Mutating a minibinder against a bacterial CheW-like domain

The target was a bacterial protein containing a CheW-like domain, a fold known from chemotaxis signaling. Its binding site spanned several strands, their adjoining loops and a C-terminal helix.

Target sequence: MEEREGRTEEKISQVVCFMFADEQYAVDITSVKEVIHARKITPVPQMPDFTLGVINIRGNIIPVFDLRKKFGLEEKAFDNETKMIVVDVDEAQICFVVDEILDNVKIPASSVAPAPSVKMRIKRECIKGIGKLEDRMIIILDLRRLNESILEDIKALSFKE

Starting 68-residue minibinder: QLNISFEEFLRRIARAALRNGYDEEYYYLFGGDDDEEAEEAFIEEQLKRFSSGQLEIFAEMYLYAQSQ

The two are predicted to dock like this:
């Protein structure tokens, strides 16, 4: 009795929701180390445009990526809504810039659909699923695949002549 | 193309980030004066903090910079 009832709520994803390019995205809250106001980024010379540089957070040097540039999406200038999200992935920390932080949301597995093979503005491989909550569509990112995609892009651009 | 080692690449990044991100703590610790020996000690400690996953990311960045 008790095990069966517990399983009715077994797969609820808790995510941090944010905006860029006028769409809602999210990452697993357990991967989020912290959210900070946008701060000065230390440039690293001779980097691809989506690699903004690094920041120092309490003695940790963390690379900062612009996912809008990576995926060719609309950009807006940094303002007082702009945030940086630091996440843990594959024994590393990475940071990315978002246009706005929204909220933390619980998304039952039954409300998550697979990403369609067409019509997605970002690489389907980087999408864990699409959360559909009443009047919201939330693109849930796969952080491991996203990190792999970032490294693959950097590597591929290294072979340009 | 970079004419520096991967270790020196990491040192330069750490130094630049320290100076940019530690204005308040740097000022507190050093009274607003540069202390080259203390700065280098901070950098050496930061280099020890890089996990294998972190080093993988920075290595790809380094190889990219080498290819330019």
């Amino acid at each position: 009795m008790e095990e069966r009832e517990g399983r009715t709520e077994e797969k609820i994803s808790q995510v941090v929701c944010f905006m860029f390019a006028d769409e809602q995205y999210a990452v697993d809250i357990t991967s989020v180390k912290e959210v900070i106001h946008a701060r000065k980024i230390t440039p690293v010379p001779q980097m691809p445009d989506f690699t903004l540089g690094v920041i120092n957070i309490r003695g940790n040097i963390i690379p900062v990526f612009d996912l809008r540039k990576k995926f060719g999406l609309e950009e807006k200038a940094f303002d007082n809504e702009t945030k940086m999200i630091v996440v843990d992935v594959d024994e590393a920390q990475i940071c990315f810039v978002v246009d706005e932080i929204l909220d933390n949301v619980k998304i039952p597995a039954s409300s998550v659909a697979p990403a369609p093979s067409v019509k997605m503005r970002i690489k389907r491989e980087c999408i864990k699923g699409i959360g559909k909550l009443e009047d919201r569509m939330i693109i849930i990112l796969d952080l491991r695949r996203l990190n792999e995609s970032i490294l693959e892009d950097i590597k591929a651009l290294s072979f340009k002549e | 193309q970079l004419n520096i080692s991967f270790e020196e690449f990491l040192r330069r990044i750490a130094r630049a980030a320290l100076r940019n991100g530690y204005d308040e703590e740097y000022y507190y610790l050093f009274g607003g004066d540069d202390d080259e020996e203390a700065e280098e000690a901070f950098i050496e400690e930061q280099l020890k903090r890089f996990s294998s996953g972190q080093l993988e990311i920075f290595a790809e960045m380094y190889l990219y910079a080498q290819s330019q």

The binder's first helix lay against target Val44 and Val54, while its fourth ran from target Glu91 past Pro63 and Leu151 to Ser158. All structures and outcomes described here came from computation, and no affinity was measured. Each step was compared with the working design, the best so far, and its mutations were carried forward only where stated.

The first step, p.Phe58Leu + p.Glu60Leu in the fourth helix, gave a poorer predicted binder. Phe58 had rested on target Ile61 and Pro63, whereas the smaller leucine only grazed Ile61. Leu60 kept the glutamate's contact with target Leu151, so the missing ring was the likelier cause.

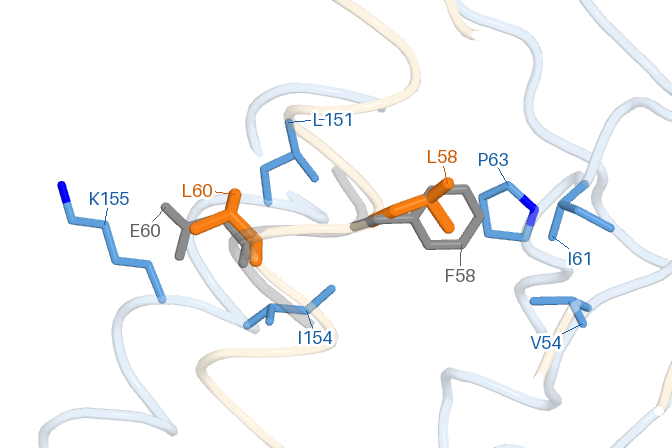
Binder p.Phe58Leu + p.Glu60Leu near target Ile61, Pro63 and Leu151, with old side chains gray, new ones orange and target residues blue. In every panel, a dashed line is a polar contact in that particular model; only those that persist from model to model count as bonds in the text.

In the first helix, p.Ile13Tyr + p.Asn20Glu was predicted to diminish binding sharply. Ile13 had touched target Val44 and Val54, but tyrosine traded Val54 for Pro45. Glu20 formed a salt bridge with target Lys40 while giving up the hydrogen bond to Thr42. Both longer side chains may have fitted badly, and the new charge pair did not rescue them.

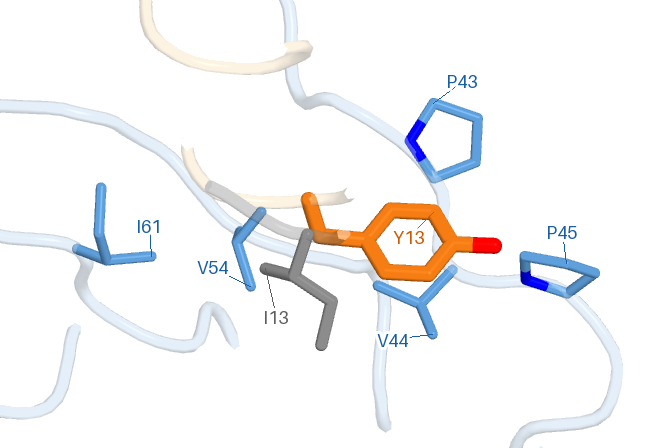
Binder p.Ile13Tyr beside target Val44, Pro45 and Val54.

The pair p.Glu56Lys + p.Gln68Leu left predicted binding essentially unchanged. Residue 56, in the fourth helix, still touched target Leu151 despite its reversed charge, and the terminal residue still touched target Gln46. Neither contact seemed to need the original polar group.

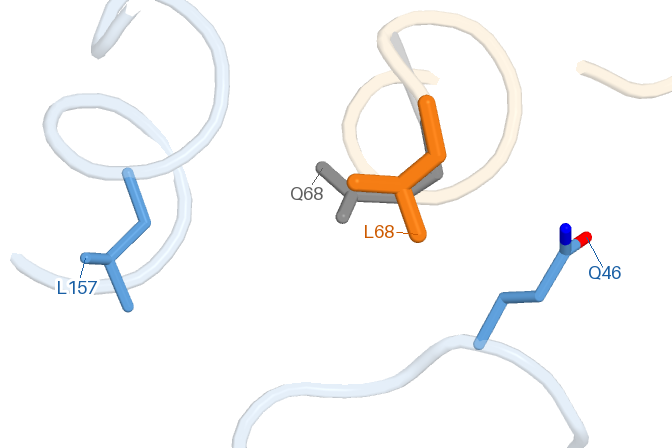
Binder p.Gln68Leu with target Gln46 and Leu157.

The step p.Arg49Tyr + p.Gln54Asn came out behind in the prediction. In the third helix, Arg49 had skimmed target residues 58 to 60; tyrosine settled against target Asn60 and hydrogen-bonded to Gln93. Asn54, in the fourth helix, preserved glutamine's contact with target Ala92 and its bond to the Gln93 backbone. Binder Phe58 lost target Ile61, however, which may have outweighed the gains.

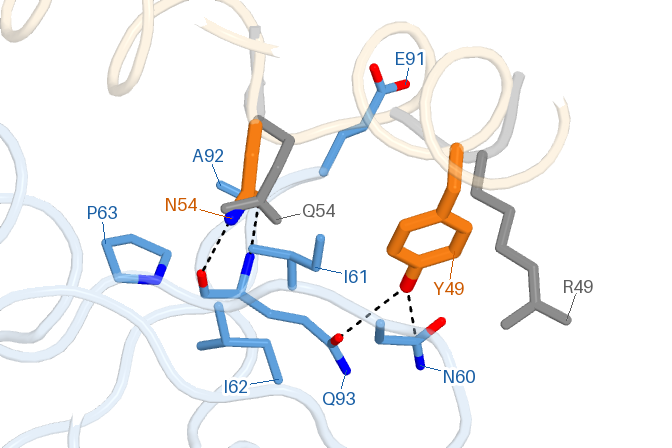
Binder p.Arg49Tyr + p.Gln54Asn among target Asn60, Ala92 and Gln93.

Introducing p.Asn20Asp + p.Glu60Ile produced a better predicted binder, which became the working design. Asp20 retained the hydrogen bond to target Thr42 and placed a negative charge near Lys40. Where Glu60 had met only target Leu151, isoleucine also reached Ile154 and Lys155. A branched hydrocarbon plausibly suited this largely nonpolar helix face, although the step alone could not divide the credit.

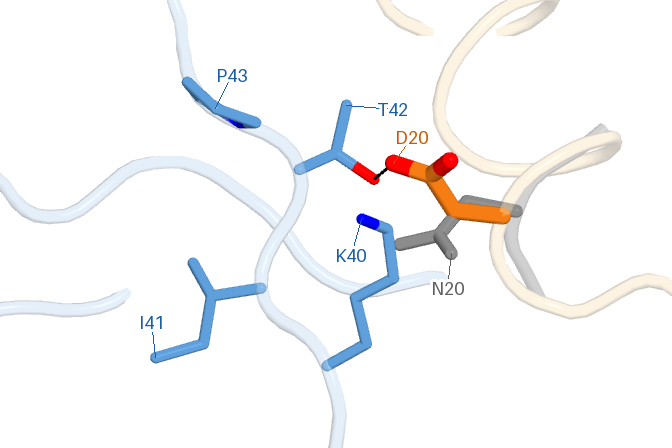
Binder p.Asn20Asp near target Lys40 and Thr42.

The combination p.Asp20Phe + p.Gln54Trp was computed to be unfavorable. Phe20 spread along target Lys40 through Pro43 but could not hydrogen-bond to Thr42. Trp54 bonded to the backbone of target Ile61, abandoning Ala92 and the Gln93 backbone. The rings apparently failed to make up for the interactions they displaced.

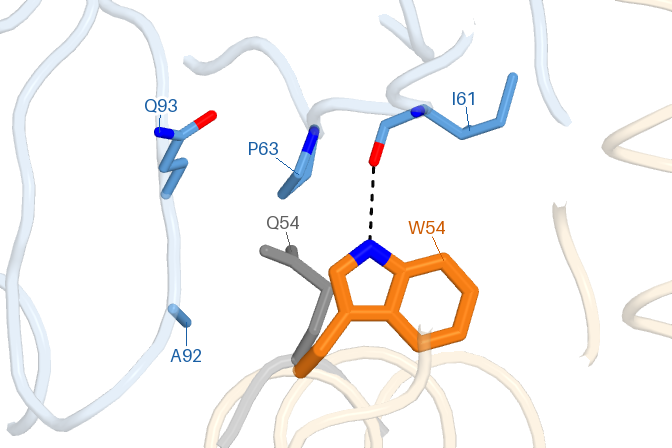
Binder p.Gln54Trp with target Ile61, Ala92 and Gln93.

With p.Phe9Asp + p.Ser51Gly, the design fell far behind in the prediction. The first helix lost the contact between Phe9 and target Val44, a nonpolar partner with little to offer a carboxylate. In the loop before the fourth helix, glycine lost serine's hydrogen bond to the target Glu91 backbone and probably added flexibility. A new backbone bond from binder Gln54 to Glu91 did not compensate.

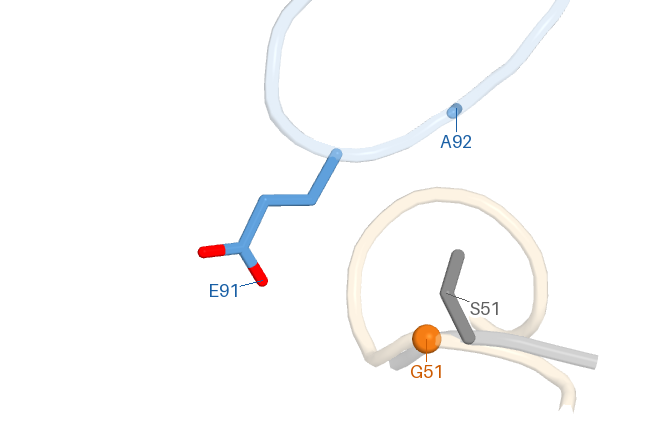
Binder p.Ser51Gly beside target Glu91 and Ala92.

The mutations p.Ile60Ser + p.Gln68Glu were predicted to diminish binding. Small, polar Ser60 only brushed target Leu151, Ile154 and Lys155, which isoleucine had covered, and binder Tyr64 lost Ile154 too. Glu68 stayed against target Gln46. The contacts thus pointed to thinner packing along the target helix, though the added charge may have contributed.

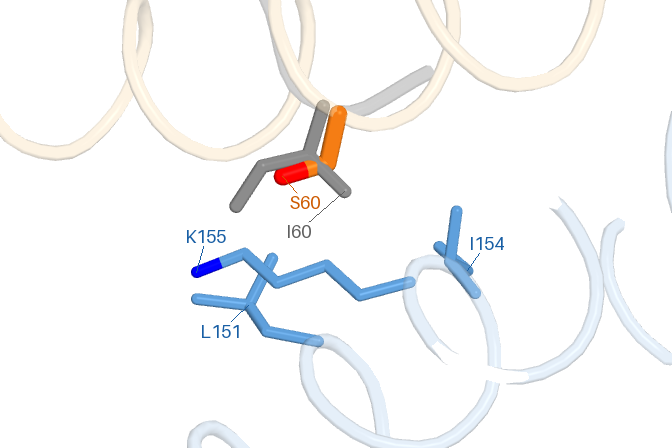
Binder p.Ile60Ser facing target Leu151, Ile154 and Lys155.

Predicted binding held level with p.Ala14Leu + p.Asp20Asn. Leucine in the first helix touched target Ile61, as alanine had, and the restored Asn20 hydrogen-bonded to target Lys40 in place of Thr42. The charge at position 20 therefore seemed dispensable, unless leucine masked its loss.

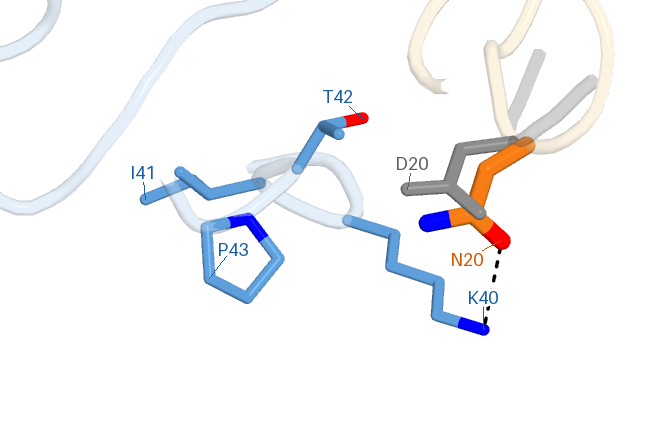
Binder p.Asp20Asn with target Lys40 and Thr42.

A poorer predicted binder resulted from p.Phe9Met + p.Leu18Lys, both in the first helix. Methionine, although hydrophobic, did not hold phenylalanine's contact with target Val44. Lys18 lost leucine's faint contact with target Asn56, and binder Ala14 left target Ile61. Position 9 may need the ring's shape as well as its hydrophobicity.

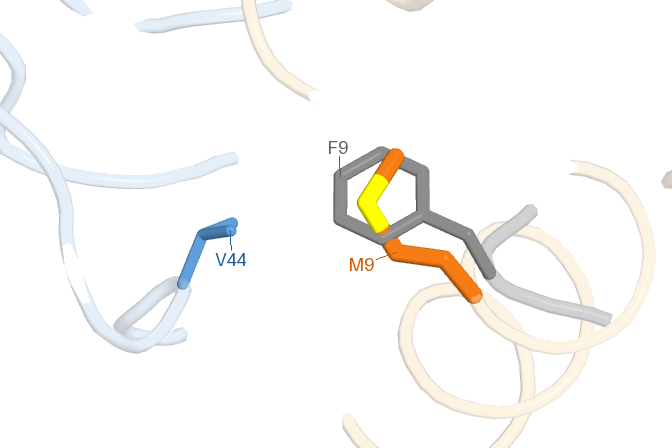
Binder p.Phe9Met near target Val44.

The step p.Ala14Pro + p.Ser67Phe was computed to be strongly unfavorable. Pro14 still touched target Ile61, and Phe67, at the end of the fourth helix, added target Phe159 to serine's contact with Ser158. Binder Phe58 lost target Val54, but the contacts explained little. Proline lacks the amide hydrogen needed within a helix and may have strained the first one.

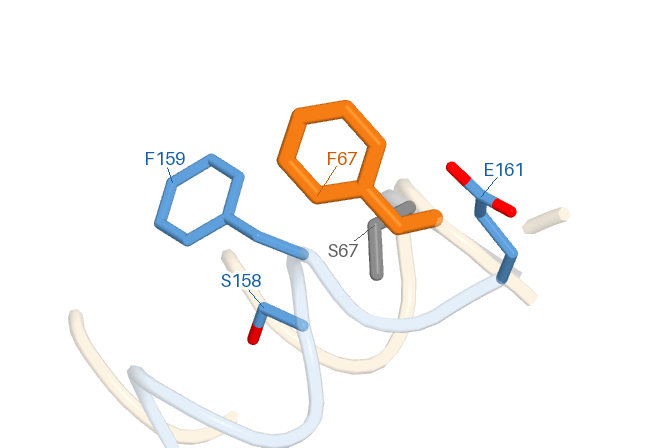
Binder p.Ser67Phe with target Ser158, Phe159 and Glu161.

In the fourth helix, p.Gln54Met + p.Tyr64Phe was computed to be about neutral. Met54 exchanged the hydrogen bond to target Gln93 for packing against Pro63, Ala92 and Gln93. Phe64 kept all of tyrosine's partners on the target: Gln46, Met47, Pro48, Ile154, Leu157 and Ser158. This suggested that the ring, wedged between loop and helix, mattered more than its hydroxyl.

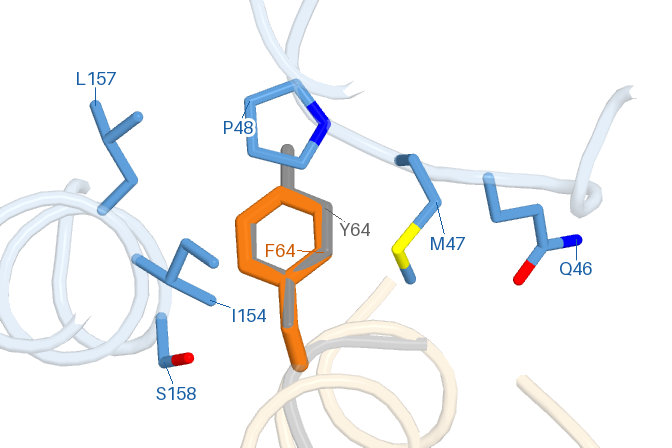
Binder p.Tyr64Phe between target Gln46 to Pro48 and Ile154, Leu157 and Ser158.

Making p.Asp20Asn + p.Asp34Leu brought no clear change in predicted binding. Asn20 maintained the contact with target Lys40 and the hydrogen bond to Thr42, while loop residue 34 had no lasting target contact in either form. This came close to isolating position 20, and implied that Ile60 had supplied most of the earlier gain.

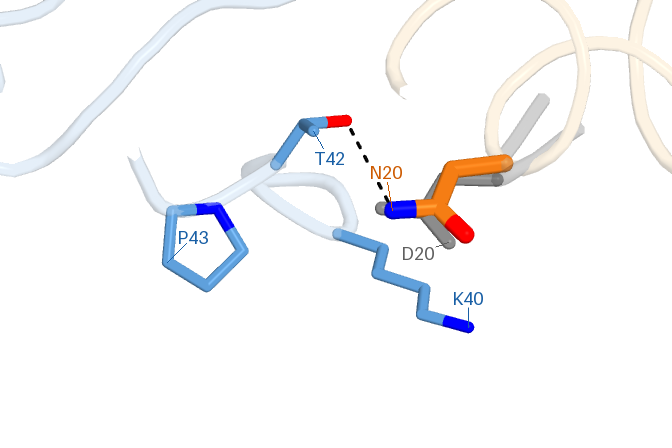
Binder p.Asp20Asn next to target Lys40, Thr42 and Pro43.

The fourth-helix pair p.Ile57Phe + p.Met61His made a much poorer predicted binder. Ile57 had touched target Leu151; phenylalanine also reached Phe65, Ala92, Ile94 and Asn147. His61 kept methionine's partner, target Met47, added Phe65 and Ile154, and hydrogen-bonded to Thr51. Meanwhile, binder Ala14 and Phe58 lost target Ile61, and binder Gln54 lost its bond to Gln93. The added bulk may have shifted the binder, and burying a polar imidazole may have been costly.

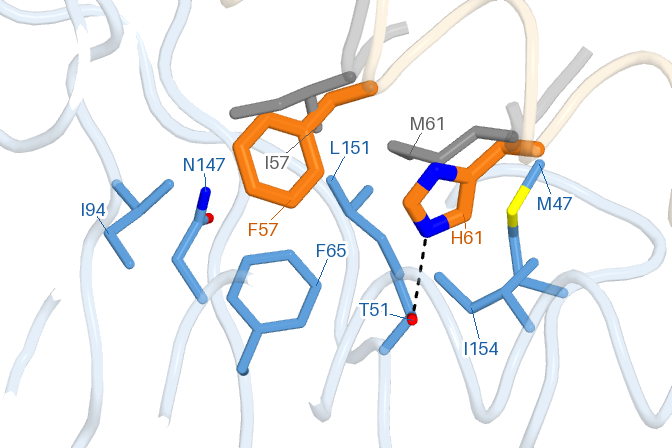
Binder p.Ile57Phe + p.Met61His among target Met47, Thr51, Phe65, Ile94 and Leu151.

A steep fall in predicted binding followed p.Gln54Phe + p.Ile57Trp. Phe54 left target Ala92 and Gln93 for Ile61. Trp57 reached beyond target Leu151 to Pro63, Phe65, Ile94 and Ile150, and hydrogen-bonded to Asn147. Yet binder Ala14 and Phe50 lost target Ile61, again suggesting that a ring at position 57 gained local contacts at the expense of the overall fit.

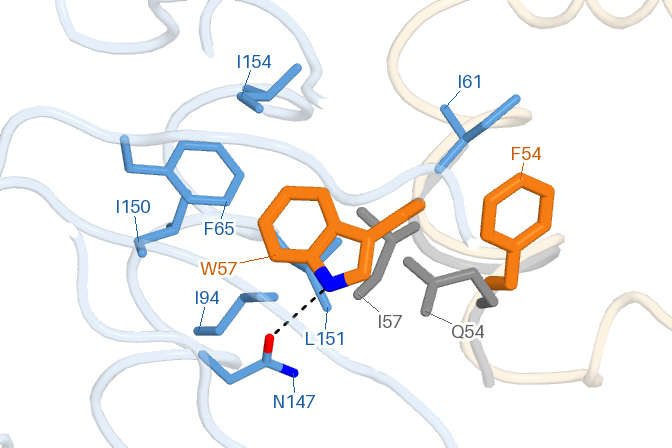
Binder p.Gln54Phe + p.Ile57Trp with target Ile61, Phe65, Ile94, Asn147 and Leu151.

The design with p.Met61Tyr + p.Ala65Arg, both in the fourth helix, came out about even in the prediction. Tyr61 extended from target Met47 to Val44, Thr51, Phe65 and Ile154. Arg65 lay along target Pro45 to Met47, which alanine had scarcely reached, and bonded to the Pro45 backbone. Binder Tyr64 and Gln68 lost target Gln46, perhaps offsetting these gains. Position 61 could evidently accommodate a ring.

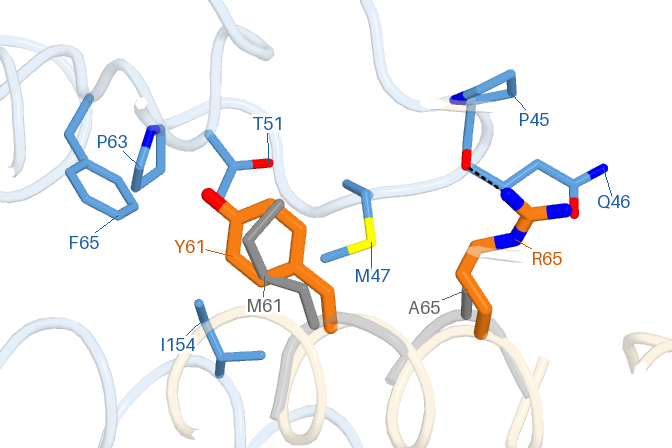
Binder p.Met61Tyr + p.Ala65Arg with target Pro45, Gln46, Met47, Thr51 and Phe65.

The pair p.Gln54Tyr + p.Gln68Ser was predicted to diminish binding greatly. Tyr54 lay against target Ala92 and Gln93 without glutamine's backbone hydrogen bond, and binder Ala14 and Phe58 lost target Ile61. Ser68 still touched target Gln46. Since methionine had been tolerated without that bond, the rigid ring was a likelier culprit than the missing bond alone.

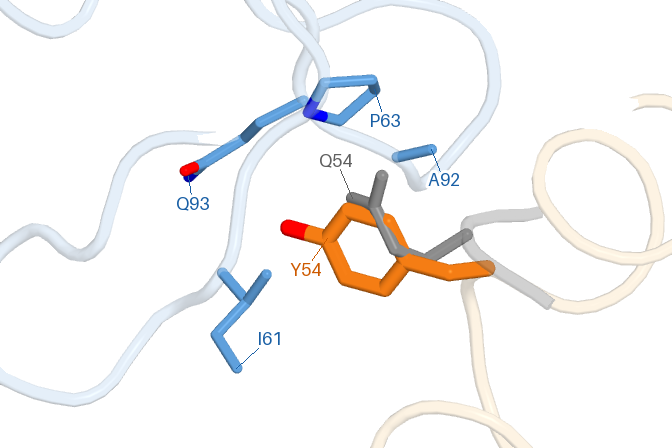
Binder p.Gln54Tyr beside target Ile61, Pro63, Ala92 and Gln93.

The step p.Gly21Ser + p.Gln46Ile was predicted to boost binding, and both mutations entered the working design. In the loop after the first helix, serine reached target Asn56, where glycine had made no lasting contact. In the third helix, Ile46 kept glutamine's contact with target Gly59 and added Ile61, a fitting nonpolar partner. Binder Gln54 also gained a bond to the backbone of target Ile61. Either mutation, or both, could have been responsible.

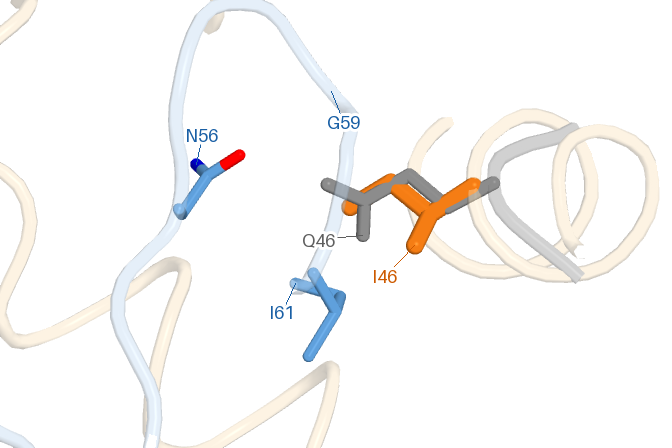
Binder p.Gln46Ile with target Asn56, Gly59 and Ile61.

The best design overall carried p.Asn20Asp + p.Gly21Ser + p.Gln46Ile + p.Glu60Ile. It was a better predicted binder than the starting design, with a confidently modelled interface.

Final sequence: QLNISFEEFLRRIARAALRDSYDEEYYYLFGGDDDEEAEEAFIEEILKRFSSGQLEIFAIMYLYAQSQ

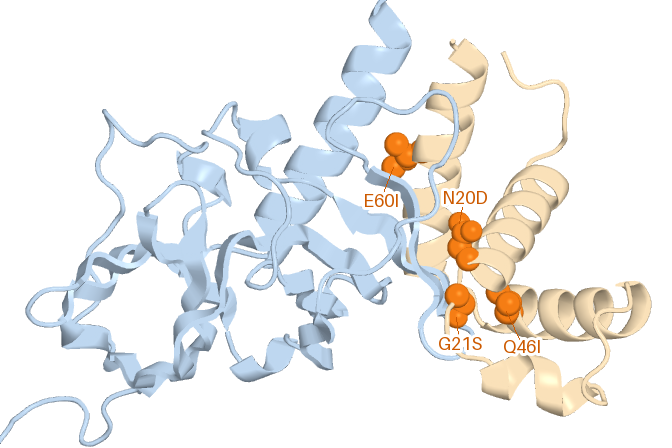
The final complex, with the target pale blue, the binder pale orange and side chains that differ from the start as orange spheres.

Because mutations came in pairs, the preferences of individual positions remained inferences. The predictions favored a broad hydrophobic interface: binder Phe9 and Ile13 at target Val44; binder Ile46, Phe50 and Phe58 around target Ile61; and binder Ile57 and Ile60 along the target helix at Leu151. Binder position 61 took methionine or tyrosine against target Met47, and position 64 took tyrosine or phenylalanine between the target's loop and helix. At the edges, the predictions favored aspartate or asparagine at binder position 20 near target Lys40 and Thr42, serines at positions 51 and 52 bonding to target Glu91, and perhaps serine at 21 beside target Asn56. Position 54 suited a long, flexible side chain such as glutamine or methionine.

The predictions disfavored designs with rings at binder positions 13, 20, 54 or 57, without the rings at 9 or 58, with serine at 60, or with proline in the first helix. Extra contacts were no guarantee of a predicted gain, particularly when neighboring residues lost their hold on target Ile61.